# Mutating an antibody Fv against arsenate reductase

The target is arsenate reductase from a Porticoccaceae bacterium.

Target sequence: MTTIIYGINNCDSVQKAKRWLVENQIDFSFHDFRKDGLEHKLVLRWVGKIQWDLLLNRRGTTWRGIDQKIKNDIDGATIVNFLCDHPTVIKRPVLEHGDLLLVGFNEIDYMQLFK

Starting Fv, numbered sequentially along each chain: VH: EVQLQESGPSLVKPSQTLSLTCSVTGDSVSNRAWSWIRKFPGNKLEYMGYIRADGITYYHPSLKSRISITRDTSKNQHYLQLSSVTTEDTATYYCANLGRGYWGEGTLVTVSA VL: DIVLTQSPATLSVTPGDSVSLSCRASQSVSDFLHWYQQKSHESPRLLIKYASILESGIPSRFSGSGSGTDFTLSINSVETEDFGMYFCQQLLGLPLTFGGGTKLEIK

Computed backbone of the complex, before any changes:
Amino acid sequence: MTTIIYGINNCDSVQKAKRWLVENQIDFSFHDFRKDGLEHKLVLRWVGKIQWDLLLNRRGTTWRGIDQKIKNDIDGATIVNFLCDHPTVIKRPVLEHGDLLLVGFNEIDYMQLFK
Amino acid sequence: EVQLQESGPSLVKPSQTLSLTCSVTGDSVSNRAWSWIRKFPGNKLEYMGYIRADGITYYHPSLKSRISITRDTSKNQHYLQLSSVTTEDTATYYCANLGRGYWGEGTLVTVSA
Amino acid sequence: DIVLTQSPATLSVTPGDSVSLSCRASQSVSDFLHWYQQKSHESPRLLIKYASILESGIPSRFSGSGSGTDFTLSINSVETEDFGMYFCQQLLGLPLTFGGGTKLEIK
Repeated sequence: MTTIIYGINNCDSVQKAKRWLVENQIDFSFHDFRKDGLEHKLVLRWVGKIQWDLLLNRRGTTWRGIDQKIKNDIDGATIVNFLCDHPTVIKRPVLEHGDLLLVGFNEIDYMQLFK
Repeated sequence: EVQLQESGPSLVKPSQTLSLTCSVTGDSVSNRAWSWIRKFPGNKLEYMGYIRADGITYYHPSLKSRISITRDTSKNQHYLQLSSVTTEDTATYYCANLGRGYWGEGTLVTVSA
Repeated sequence: DIVLTQSPATLSVTPGDSVSLSCRASQSVSDFLHWYQQKSHESPRLLIKYASILESGIPSRFSGSGSGTDFTLSINSVETEDFGMYFCQQLLGLPLTFGGGTKLEIK
């Protein structure tokens, strides 16, 4: 079963997640949005696993800087393009483990997933 | 908060099996990976292996034919067994969580006829 | 195996001196390197985690730096309680490995 962490390498929560995985001897690969890109296929896979609104960090500066008309148009049909256009709005990290997806780093959630 | 304590015999005869227990308090053995390490006379440290939160084990290749690491989640303990010991297995044995840097007090095991 | 080479093997100093201890890895371990102190008859004590993060309760005279293959533990103004063994440990590659240690002793 494969484990992939997605995010931006300089992000504190991404570093915490990677360290937790190493500490617990869980093999993983890291996909950096900035270096490795953020393809529509990848985001489409995520929104098939989780409600897309759970991926959005609505409390960050990226979200606050986006035009309200664009925000009002976000729906199931537009979400993939929106996330690809604004990758820093995505809560970080995204952990993909088999068919499961966790968003953000929470140690209790990680402990439960890898039991 | 998290404490680890090794227990078991301090003297083992050659060819016997060394059995040690690590008792964990302040955390559950099912929450993280737990390791065994030994320190030889002369201060050389050797990583022996781990047991993961899901029960999967890893053993150092040089020990793979002789080592077993197991756990009992109801007792919150994990165990080391090392078979066919020789005097070269004389060492202080530690259980640890190496990611967090938590170590037990260590237990000296002497292998002698 | 990832070999960790510590130098010097022994470092003789007077209290108040500042010192640096080296740990070099045979291949990159990124920042997955811990520094420990071990005094006679004691368990290892974590000083620095992930190359540069000071462990809670450790005096601020200890610091760590480096990434990849070259790592340094620094002690500013050595105190008498600091004498003992110091070793590095990598946690990226299996088997996990330890350095051979540096003995810090009084001159």

Every structure here, and every gain, loss or lack of change in affinity, is computed rather than measured.

## Step 1

Problem: What does VH N31S/VL D31E do to the starting design?

Solution: It is expected to reduce affinity greatly. Originally, VH Asn31 rests against target Met111 and hydrogen-bonds to target Lys115, while VL Asp31 forms a salt bridge with target Arg19. Both mutations are conservative, yet the variant cannot be placed reliably, and neither can be blamed alone.

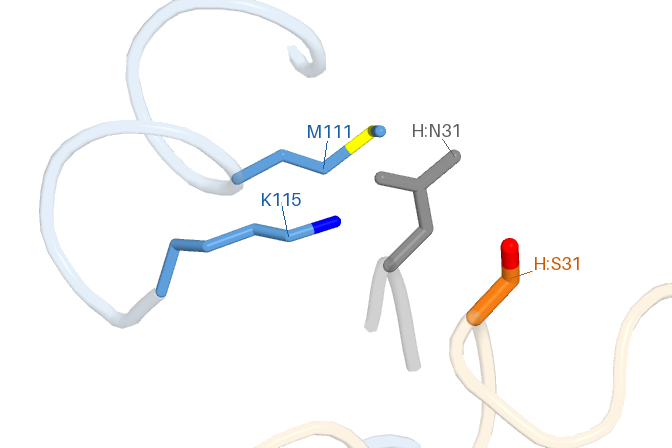
VH N31S beside target Met111 and Lys115, with the old side chain gray, the new one orange and target residues blue. Dashes in these pictures mark polar contacts in a single prediction; a bond that most other predictions lack is treated as absent in the text.

## Step 2

Problem: How does the starting design respond to VH R32Q/VH A53S/VL L96R?

Solution: A large reduction in affinity is expected, with no dependable binding geometry. Glutamine lacks the charge that pairs VH Arg32 with target Glu107. VH Ala53 and VL Leu96 only graze target Phe114 and Gln25, respectively, but their replacements may matter too.

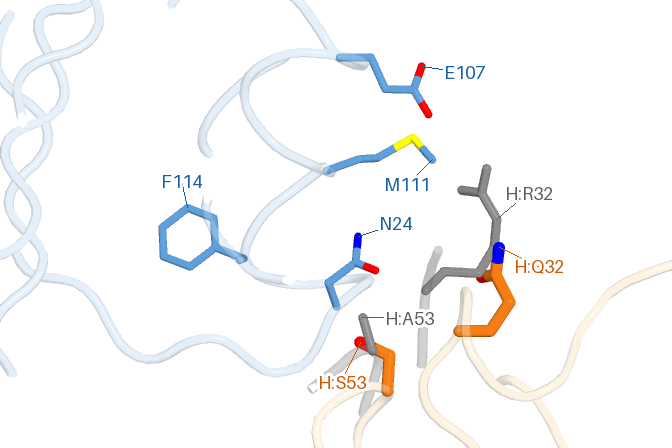
VH R32Q/VH A53S near target Asn24, Glu107, Met111 and Phe114.

## Step 3

Problem: What about VH R32N/VL Y50W/VL L94R?

Solution: This is expected to enhance affinity and becomes the running best. VL Trp50 loses tyrosine's hydrogen bond to target Glu23, but its broader ring covers target Val22 as well as Arg19 and Glu23. Where leucine made little contact, VL Arg94 hydrogen-bonds to target Gln25 and pairs with negatively charged target Asp27.

Together, the gains appear to outweigh losing the VH Arg32 salt bridge and the hydrogen bonds from VH Asn31 and VH Ala33. That bridge is therefore dispensable in this setting.

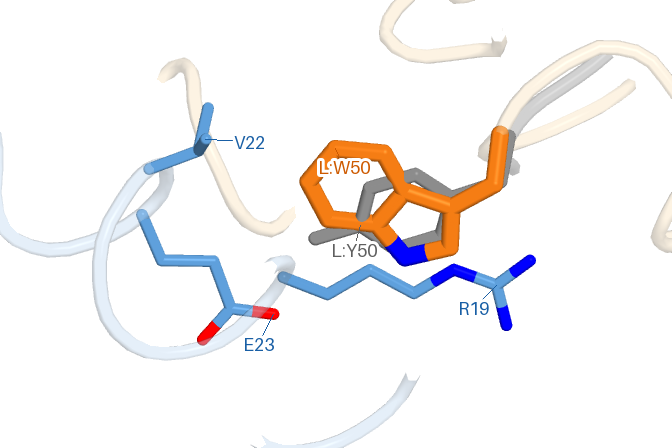
VL Y50W with target Arg19, Val22 and Glu23.

## Step 4

Problem: What follows from adding VL L96Y to the running best?

Solution: Expected affinity falls sharply. VL Leu96 only brushes target Gln25, so lost contact explains little. Tyrosine may be too bulky here, though no reliable complex is available to confirm it.

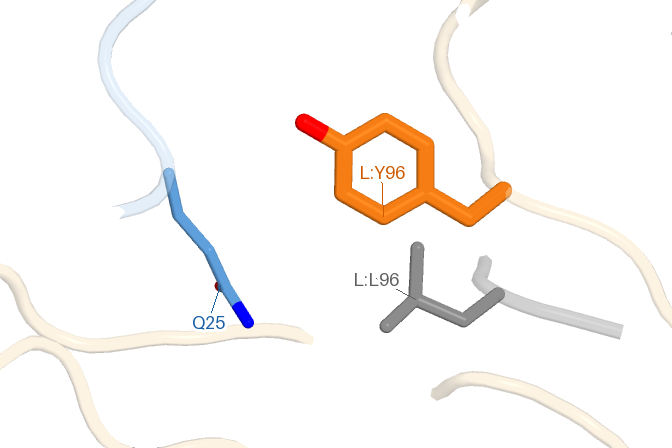
VL L96Y near target Gln25.

## Step 5

Problem: How does VH N32L/VH Y50I/VH R100P fare?

Solution: It is expected to reduce affinity greatly, leaving the binding geometry uncertain. VH Asn32 contributes little contact, but VH Tyr50 lies against target Gln25, and VH Arg100 bridges to target Glu23 and Glu107. Proline removes that charge and constrains the loop, one plausible cause among several.

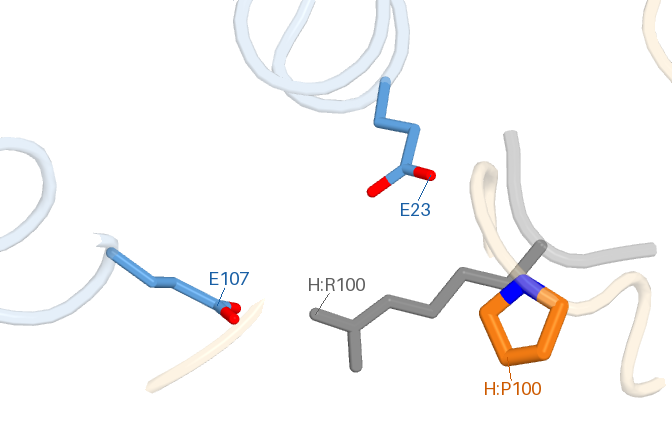
VH R100P, overlaid on the earlier design's pose, with target Glu23 and Glu107.

## Step 6

Problem: Where does VH R100M/VL L96F leave affinity?

Solution: Far lower, by prediction, and without a trustworthy complex. Methionine is long like arginine but cannot form salt bridges with the target's glutamates. Phenylalanine also puts a ring in place of VL Leu96, as in step 4, so either mutation could be responsible.

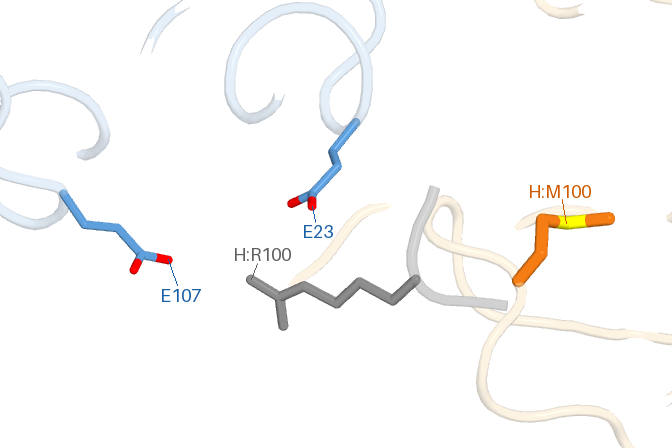
VH R100M, overlaid on the earlier design's pose, with target Glu23 and Glu107.

## Step 7

Problem: What is the effect of VH A33V/VL S30D?

Solution: Enhanced affinity is expected, and both mutations carry forward. VH Val33 meets target Asn24 and Gln25 as alanine did, perhaps filling the space better. VL Asp30, like serine, has no lasting target contact, but neighboring VL Asp31 gains a hydrogen bond to target Gln15. The credit cannot be divided between the mutations.

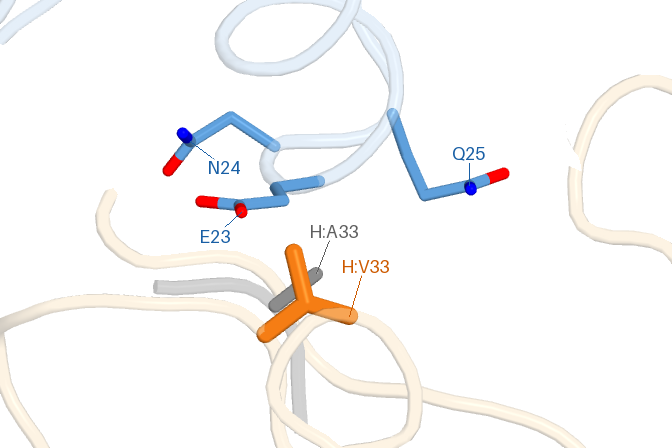
VH A33V beside target Glu23, Asn24 and Gln25.

## Step 8

Problem: What happens with VL R94A?

Solution: The mutation is expected to reduce affinity. Alanine scarcely reaches target Gln25, giving up both the hydrogen bond there and the salt bridge to target Asp27. This single change supports a contribution from VL Arg94 itself, which stays.

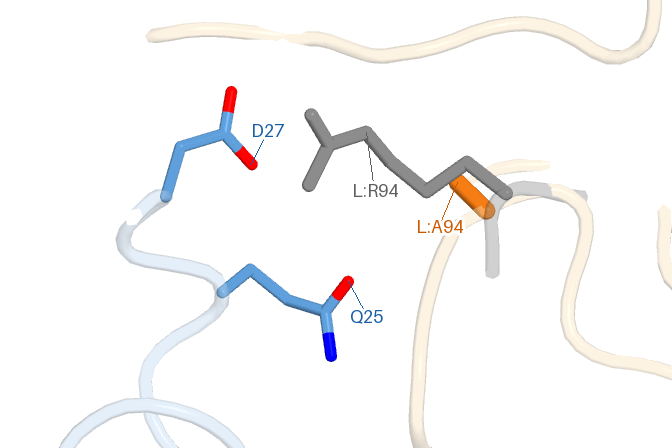
VL R94A with target Gln25 and Asp27.

## Step 9

Problem: And with VH R52N?

Solution: A steep drop in affinity is expected, with no clear placement on the target. VH Arg52 lies along target Gln25 and hydrogen-bonds to its backbone. Asparagine can also donate hydrogen bonds, but probably lacks the reach.

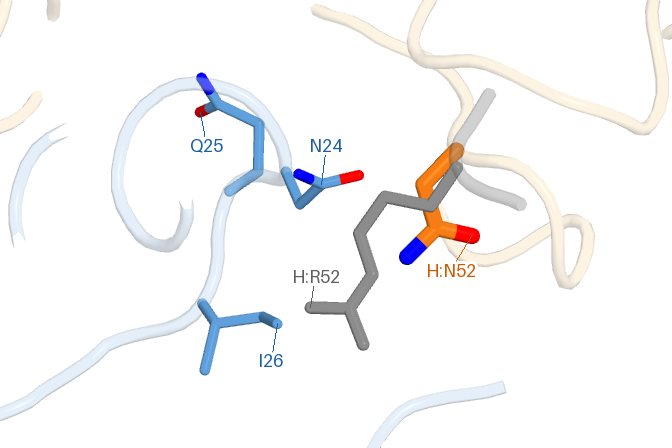
VH R52N near target Asn24, Gln25 and Ile26.

## Step 10

Problem: How does VL L92G compare with the running best?

Solution: It is expected to enhance affinity and is kept. Neither leucine nor glycine holds a target contact here, but VL Asp30 now gains a hydrogen bond to target Gln15 and a salt bridge with target Lys18. Less bulk or greater flexibility may let the neighboring loop settle against the helix.

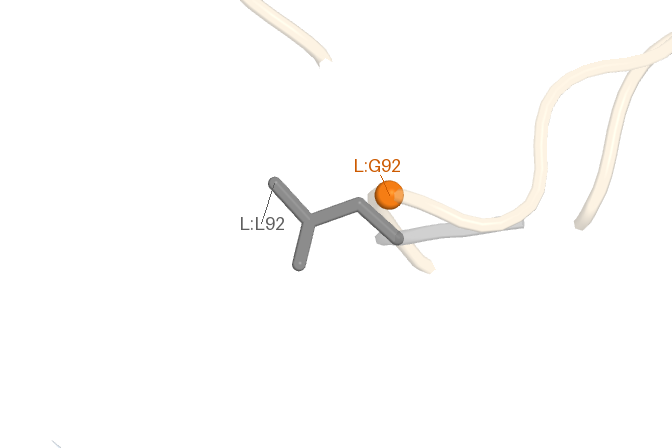
VL L92G, with no target residue close enough to draw.

## Step 11

Problem: What does VH G99K bring?

Solution: Expected affinity is essentially unchanged, so the running best keeps glycine. Where glycine only skims target Glu23, lysine contacts target Glu23 and Asn24, hydrogen-bonding to the latter. Other contacts appear, including a salt bridge from VL Lys49 to target Glu23, but VH Arg100 loses both of its bridges. Gains and losses seem to cancel.

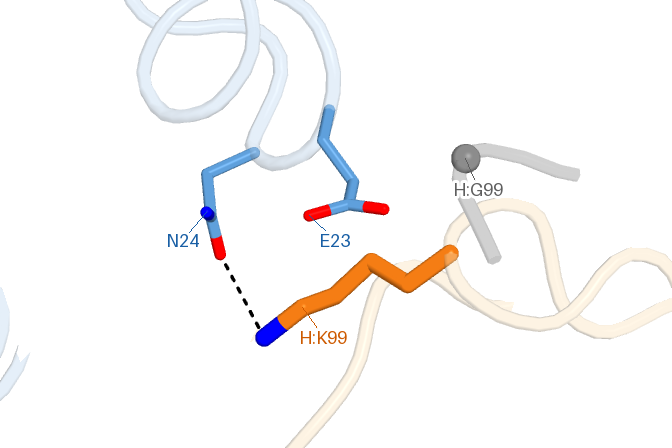
VH G99K beside target Glu23 and Asn24.

## Step 12

Problem: What comes of VH G99F/VL F32L?

Solution: The pair is expected to reduce affinity greatly. VL Phe32 spans target Lys18, Arg19 and Val22, whereas leucine covers only the last two. VH Phe99 reaches target Val22 and Gln25, but VH Arg52 loses its hydrogen bond and VH Arg100 its bridge to target Glu107. The new packing apparently fails to repay these losses.

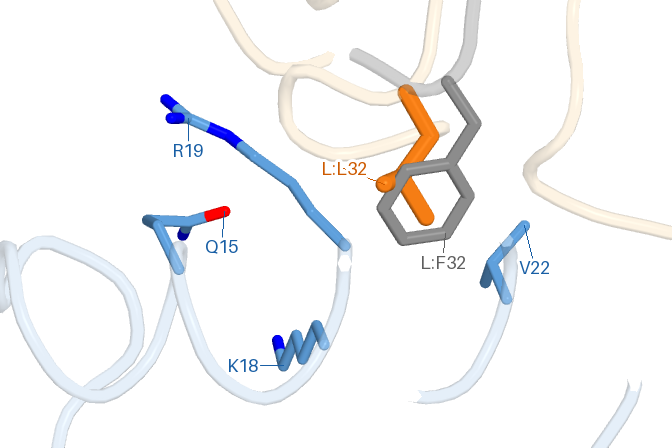
VL F32L with target Gln15, Lys18, Arg19 and Val22.

## Step 13

Problem: How does VH Y50N/VL F32Y/VL L91E turn out?

Solution: Much weaker binding is expected. VL Glu91 keeps leucine's contact with target Val22 and adds a hydrogen bond to target Gln25. However, VH Asn50 hardly meets that glutamine, and VL Tyr32 retains only target Val22. VL Asp30 also loses both polar contacts, and VH Arg100 its bridge to target Glu23, suggesting a widely disturbed fit.

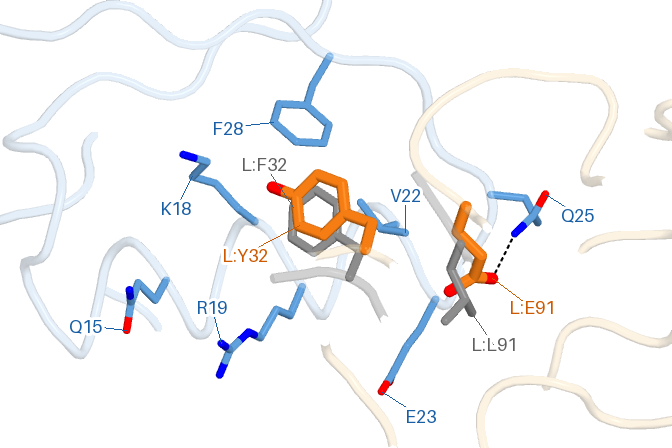
VL F32Y/VL L91E among target residues including Lys18, Arg19, Val22 and Gln25.

## Step 14

Problem: What should we anticipate from VH N31Y/VL L91F?

Solution: Reduced affinity is expected. VH Tyr31 settles against target Met111, which asparagine by now only grazes, and VL Phe91 meets target Val22 as leucine does. These contacts do not explain the decline.

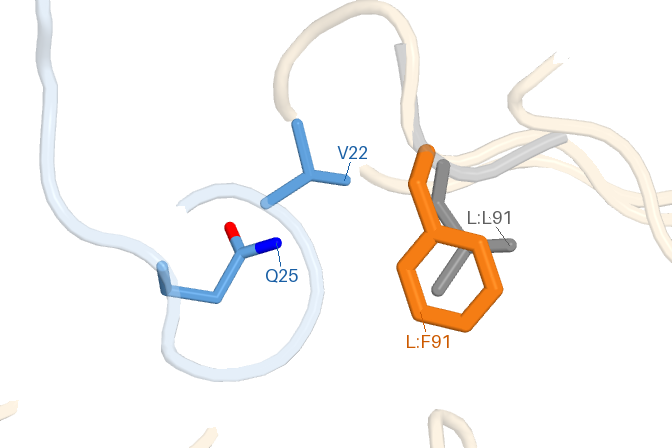
VL L91F in the double mutant, with target Val22 and Gln25.

## Step 15

Problem: What does VL L91F do alone?

Solution: It too is expected to reduce affinity, so it could account for the previous result. Contact with target Val22 persists; branched leucine may simply fit better than a rigid ring.

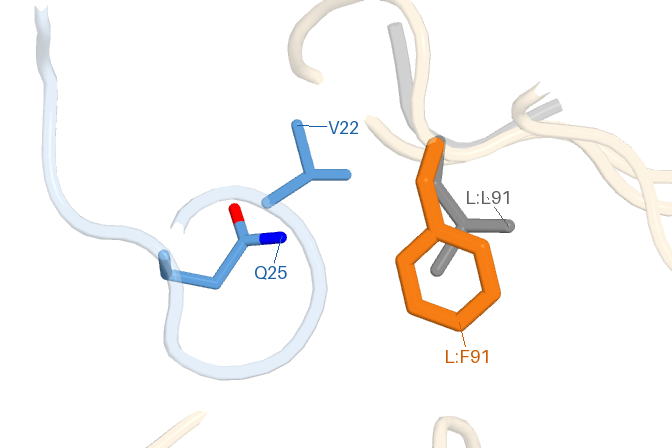
VL L91F alone, with target Val22 and Gln25.

## Step 16

Problem: What results from VH S30D/VL F32Q/VL W50M?

Solution: A large loss of affinity is expected, and no reliable complex emerges. VH Ser30 has no stable target contact, whereas VL Phe32 and VL Trp50 both cover target Arg19 and Val22. Removing both rings is the likeliest cause, though it is not isolated.

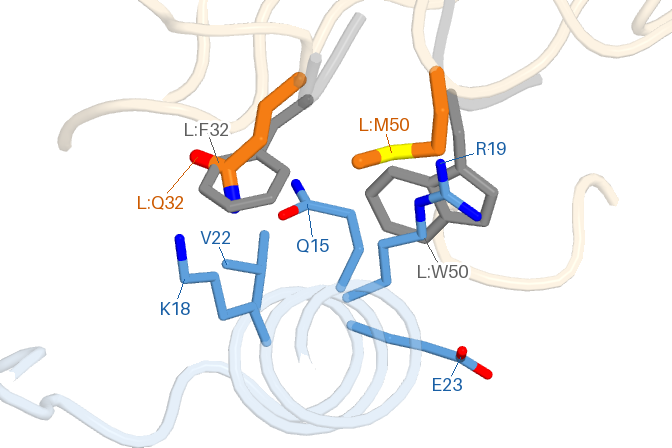
VL F32Q/VL W50M, overlaid on the earlier design's pose, with target Gln15, Lys18, Arg19, Val22 and Glu23.

## What the target wants

The overall best comes from step 10. It carries VH R32N/A33V and VL S30D/Y50W/L92G/L94R, which together are expected to enhance affinity greatly over the start.

Final sequence: VH: EVQLQESGPSLVKPSQTLSLTCSVTGDSVSNNVWSWIRKFPGNKLEYMGYIRADGITYYHPSLKSRISITRDTSKNQHYLQLSSVTTEDTATYYCANLGRGYWGEGTLVTVSA VL: DIVLTQSPATLSVTPGDSVSLSCRASQSVDDFLHWYQQKSHESPRLLIKWASILESGIPSRFSGSGSGTDFTLSINSVETEDFGMYFCQQLGGRPLTFGGGTKLEIK

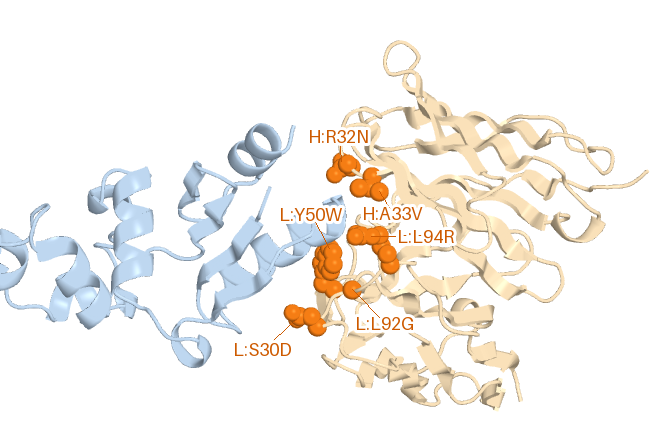
The final complex, with the target pale blue, the binder pale orange and side chains that differ from the start as orange spheres.

The predictions favor aromatic cover from VL Phe32 and VL Trp50 over the target helix around Arg19 and Val22, with VL Leu91 alongside. Complementary charges surround this patch: VL Asp30 and VL Asp31 face target Lys18 and Arg19, VH Arg100 faces target Glu23 and Glu107, and VL Arg94 faces target Asp27. Target Gln25 is held by compact VH Val33, aromatic VH Tyr50 and the long hydrogen-bond donors VH Arg52 and VL Arg94. VL Gly92 appears to help indirectly.

The predictions disfavor shortening VH Arg52 or VL Arg94 and placing rings at VL 91 or VL 96. Less directly, combined mutations argue against replacing VH Arg100 or the two VL aromatics. A new contact seems worth having only when it outweighs those it displaces.